Scientist: The target is an HTH gntR-type domain-containing protein from Bacillales: MNQGMLQKAIPYYEQVQQTIKERIFNGVYEPGDRLYEVQIAREFAISRSPVREAIRTLINEGLLIMDDKSQIYVYEPSLKDVYEIYECRVALESTAVALVAQKASEDQILQLEKTLSDSASAIKKGEKEEMACLNAKFHELIIDFSDNMRLKKLVNELKSLTNYYRFLNLEGEDRPNVIYKGHFDIFQAIKERNPEKASQKLKEHTHDDLENLVNLLNHKRER

The starting nanobody is: QVQLQESGGGLVQAGGSLRLSCAASRSISDDYSMNWYRQPPGMQRELVATIVSDRYPNYADSVKGRFTISRDRARNTVYLQMNSLKPEDTGVYYCNAADTYTYRKDLEDYWGQGTQVTVSS

Where do they meet?

Colleague: Numbering each chain sequentially, without an antibody scheme, the site spans the target's helical stretches L79 to E87 and E211 to K220, plus loop residues P31, E76 to S78 and R221. The nanobody engages it mainly through CDR2 and CDR3. All structures and outcomes here are computed, not measured, with each effect reflecting how a model rates the predicted interface. Each variant is compared with the parent sequence, the best design up to that point.

Scientist: What does V52→L do in CDR2?

Colleague: Predicted binding is sharply reduced. V52 nestles against the target's L79, K80 and Y83, whereas the leucine variant cannot be placed reliably. Both side chains are hydrophobic, so the likely problem is size or shape.

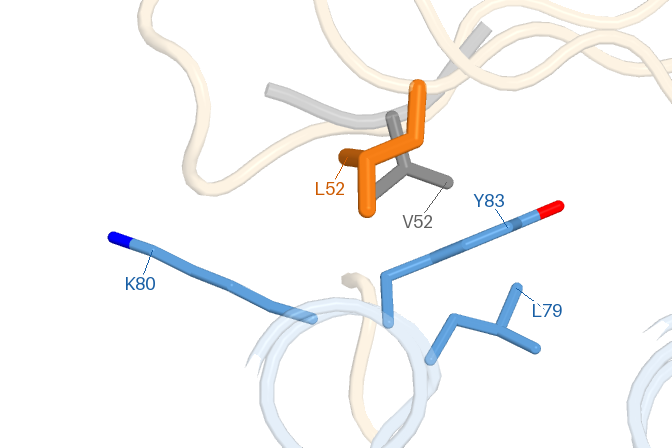
V52→L beside target L79, K80 and Y83, with the old side chain gray, the new one orange and target residues blue. Here and below, any dashes link polar atoms that lie close in one sampled model; the discussion ignores those that don't recur across predictions.

Scientist: And D30→W in CDR1 with T102→E in CDR3?

Colleague: The pair is strongly disfavored by the calculation. In the parent sequence, D30 rests on target K80, while T102 makes a backbone hydrogen bond with target P77 and touches L217 and R221. The variant has no dependable modelled arrangement. Bulk at 30 or charge near L217 could be responsible, but the two cannot be separated.

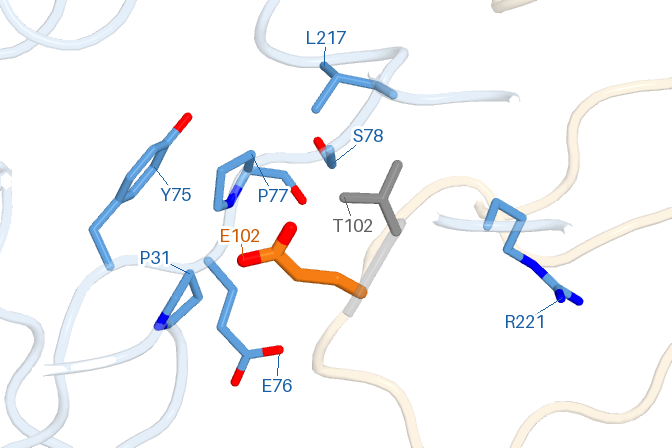
T102→E, overlaid on the parent sequence's pose, with target residues including P77, L217 and R221.

Scientist: What about T102→N alone?

Colleague: It scores below the parent sequence. Its placement is too uncertain to describe new contacts. Asparagine is more polar than threonine and lacks its methyl group, which may make it a poorer neighbor for target L217.

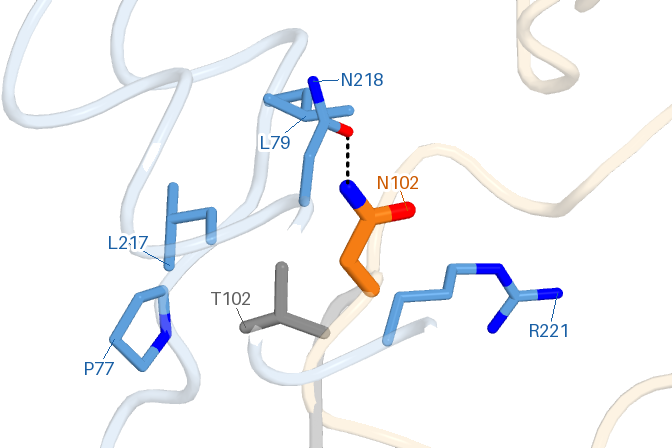
T102→N with target P77, L79, L217, N218 and R221.

Scientist: And T102→V?

Colleague: This variant is predicted to bind much more tightly and becomes the parent sequence. Valine keeps threonine's branched shape but replaces its hydroxyl with a methyl. The backbone bond to target P77 and the contacts with L217 and R221 persist, and packing extends to P77 and K220. Elsewhere, binder T100 stops packing against L79, and Y103 loses its hydrogen bond to K220. A better nonpolar fit at 102 plausibly outweighs those losses.

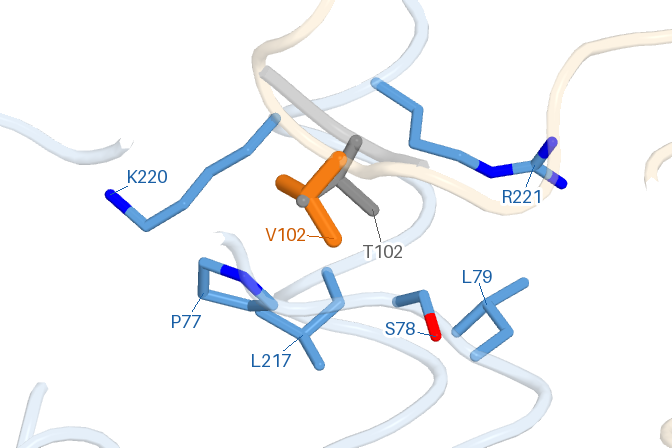
T102→V with target P77, S78, L79, L217, K220 and R221.

Scientist: How does Y103→Q fare, next door in CDR3?

Colleague: It underperforms in silico. Tyrosine lies against the target's P31, P77 and K220, while glutamine keeps only P31. A broad aromatic face probably covers proline rings and lysine's carbon chain better than a slender amide can.

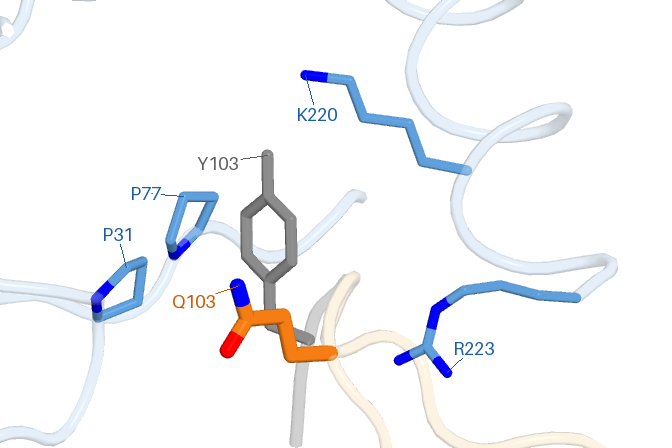
Y103→Q with target P31, P77, K220 and R223.

Scientist: What happens with S53→M and N58→D, both in CDR2?

Colleague: Predicted binding is greatly reduced. Serine only grazes target K80, whereas methionine reaches K80, Y83 and E84. Other contacts appear too, including a salt bridge from binder D31 to K80. However, N58 sits against target V214 and hydrogen-bonds to N215, while aspartate merely brushes V214 and N218. That loss may matter, though neither substitution is isolated. Added contacts do not guarantee a better prediction.

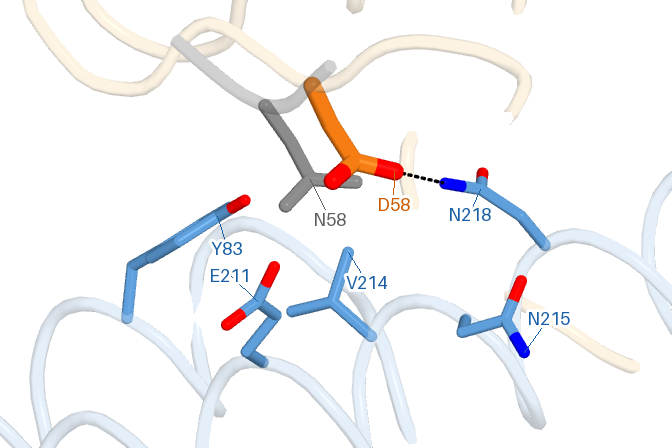
N58→D with target Y83, E211, V214, N215 and N218.

Scientist: What about T100→I in CDR3?

Colleague: Predicted binding is essentially unchanged, so threonine stays. Isoleucine adds packing against target S78 and K80, and binder Y56 picks up E84. Both threonine and isoleucine make the backbone hydrogen bond with target L79, which may matter more here than the side chain.

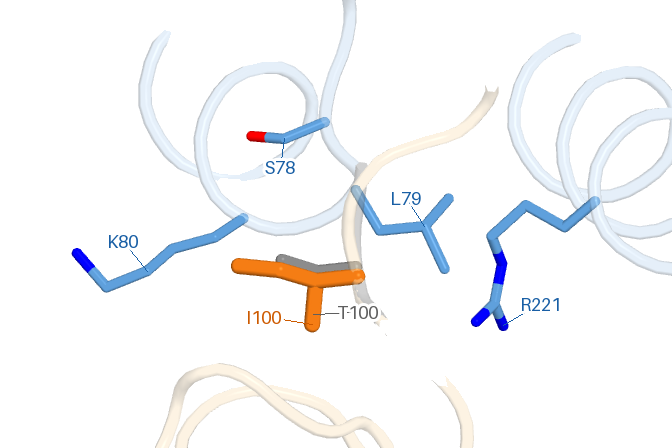
T100→I with target S78, L79, K80 and R221.

Scientist: And S33→P in CDR1 with P57→N in CDR2?

Colleague: That variant scores far below the parent sequence. Beforehand, S33 hydrogen-bonds to target R221 and P57 lightly touches Y83. Afterward, no trustworthy placement emerges. Proline removes serine's hydroxyl, and adding one proline while removing another could reshape both loops, so the cause is unresolved.

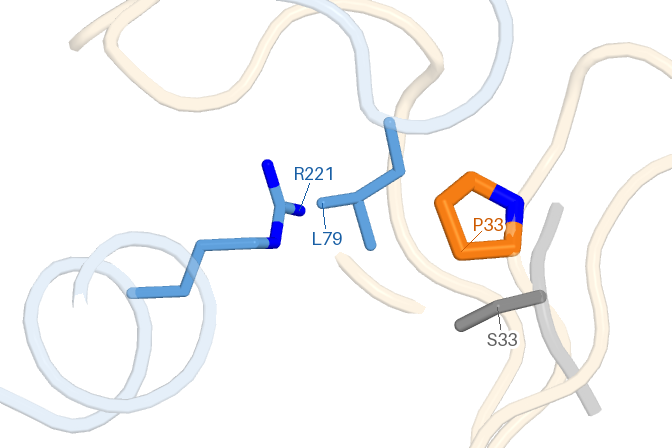
S33→P with target L79 and R221.

Scientist: How about Y56→M in CDR2 with V102→W?

Colleague: The calculation strongly disfavors it. Y56 lies against target Y83 and E87 and hydrogen-bonds to E87, while V102 fits among P77, L217, K220 and R221. The variant's contacts cannot be assigned with confidence. Losing the ring at 56, crowding at 102, or both could explain the result.

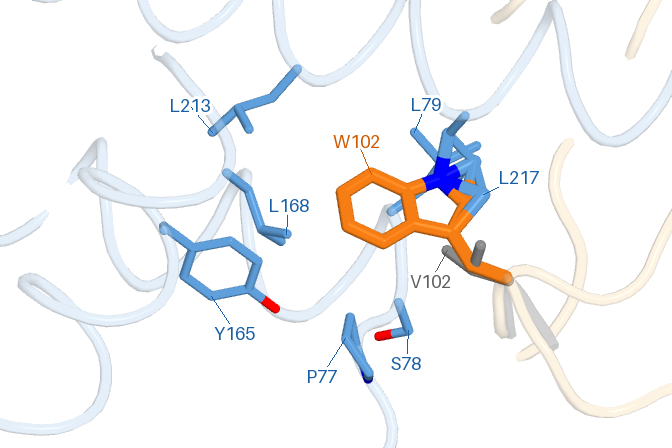
V102→W with target residues including P77, L79, L213 and L217.

Scientist: And Y56→W with L107→R in CDR3?

Colleague: This variant outperforms the parent sequence in silico, and both substitutions carry forward. Tryptophan keeps target Y83 and trades E87, including the hydrogen bond, for packing against E84. Binder D30, A98 and T100 gain contacts with K80, R221 and L79, respectively, while V102 loses its packing against P77 and K220. Neither residue at 107 touches the target consistently. The larger ring is therefore a plausible explanation, but an indirect contribution from R107 remains possible.

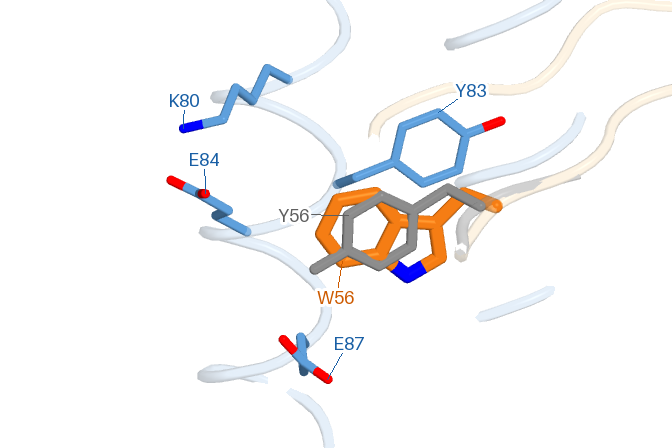
Y56→W with target K80, Y83, E84 and E87.

Scientist: What does V102→Y do in this parent sequence?

Colleague: It is predicted to bind much more weakly. Tyrosine still touches target L217 and R221 and reaches K220, but it loses valine's contact with L79 and the backbone bond to P77. Binder Y103 also comes away from K220. The ring seems too bulky to let the two backbones pair there.

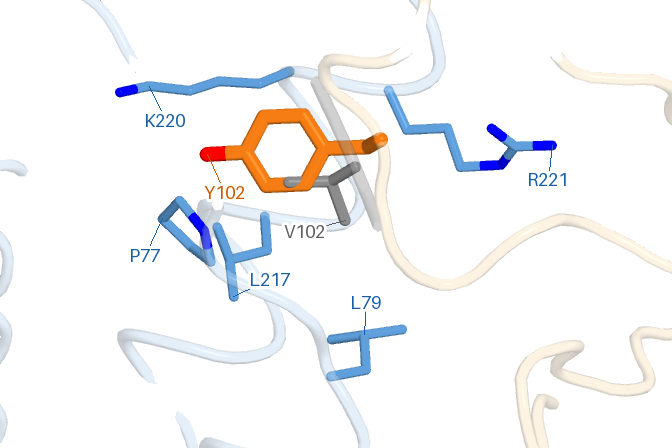
V102→Y with target P77, L79, L217, K220 and R221.

Scientist: What about V52→Y together with W56→V?

Colleague: The pair underperforms by a wide margin in silico. Position 52 keeps target K80 and Y83 but loses L79. Position 56 goes from packing against Y83 and E84 to skimming Y83 and H207. Binder T50 gains a hydrogen bond to N218, but the bonds from S33 to R221 and from V102 to P77 disappear, suggesting that the whole nanobody shifts.

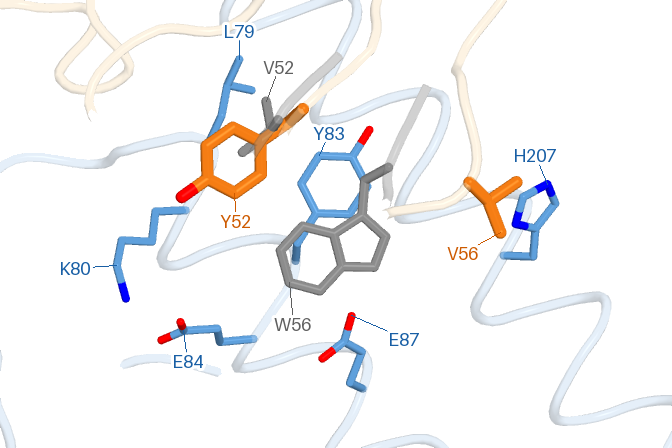
V52→Y and W56→V with target L79, K80, Y83, E84, E87 and H207.

Scientist: And W56→V by itself?

Colleague: Predicted binding is reduced, though less severely. Valine makes a backbone hydrogen bond to target Y83 but gives up the ring's packing against Y83 and E84. Binder V102 again loses its bond to P77, and new contacts from D31, T50 and R55 apparently do not compensate. This suggests that a large ring at 56 helps seat the nanobody, and that tyrosine at 52 adds its own penalty in the double variant.

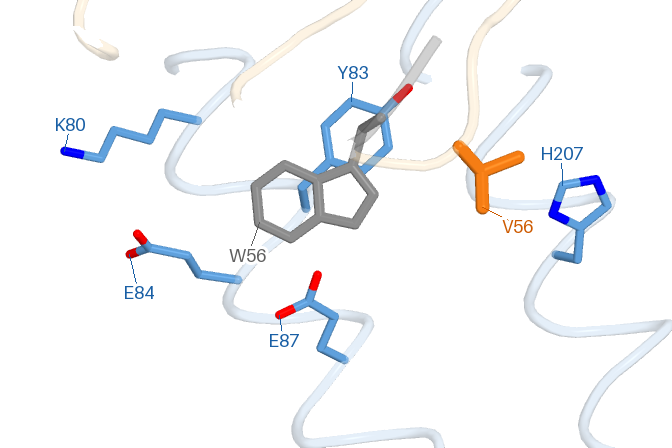
W56→V with target K80, Y83, E84, E87 and H207.

Scientist: How does V102→D fare?

Colleague: It scores far below the parent sequence. Aspartate forms a salt bridge with target R221 but loses L79, L217 and the backbone bond to P77. Nearby, binder A98 and Y103 lose contact with R221 and K220, respectively, and R104 loses its salt bridge to E76. One charge pair seems a poor exchange for the nonpolar fit that supports CDR3.

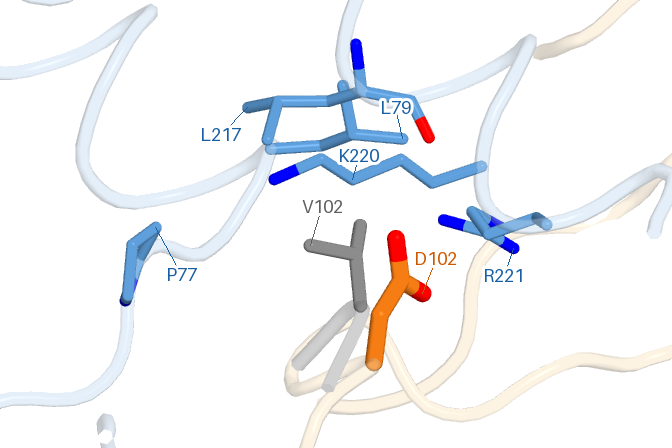
V102→D with target P77, L79, L217, K220 and R221.

Scientist: Which design is best overall?

Colleague: The one carrying Y56→W, T102→V and L107→R. It scores far above the starting nanobody, although confidence in its predicted interface is only moderate. Its sequence is: QVQLQESGGGLVQAGGSLRLSCAASRSISDDYSMNWYRQPPGMQRELVATIVSDRWPNYADSVKGRFTISRDRARNTVYLQMNSLKPEDTGVYYCNAADTYVYRKDREDYWGQGTQVTVSS

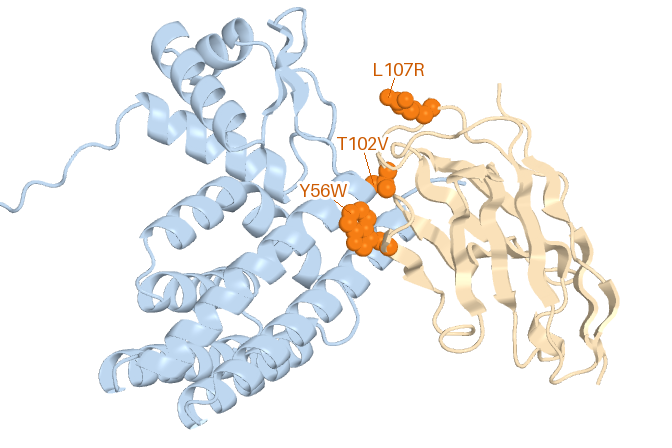
The final complex, with the target pale blue, the binder pale orange and the side chains that differ from the start as orange spheres.

Scientist: So what does this target want from a binder?

Colleague: The predictions favor a CDR3 whose backbone pairs with target L79 and P77 through positions 100 and 102. The clearest preference is for compact, nonpolar valine at 102, beside target L217. They also favor an aromatic ring at 103 against the target's prolines, valine at 52, and a large aromatic at 56 against target Y83, although tryptophan's advantage over tyrosine is not separated from R107.

Around that core, binder S33 hydrogen-bonds to R221 and N58 rests on V214. Binder R55, K64 and R104 pair with target E87, E211 and E76, though none of these supporting contacts is tested alone. The predictions argue against extra bulk at 52, giving up the rings at 56 or 103, and polar, acidic or bulky side chains at 102, even when a new salt bridge is on offer.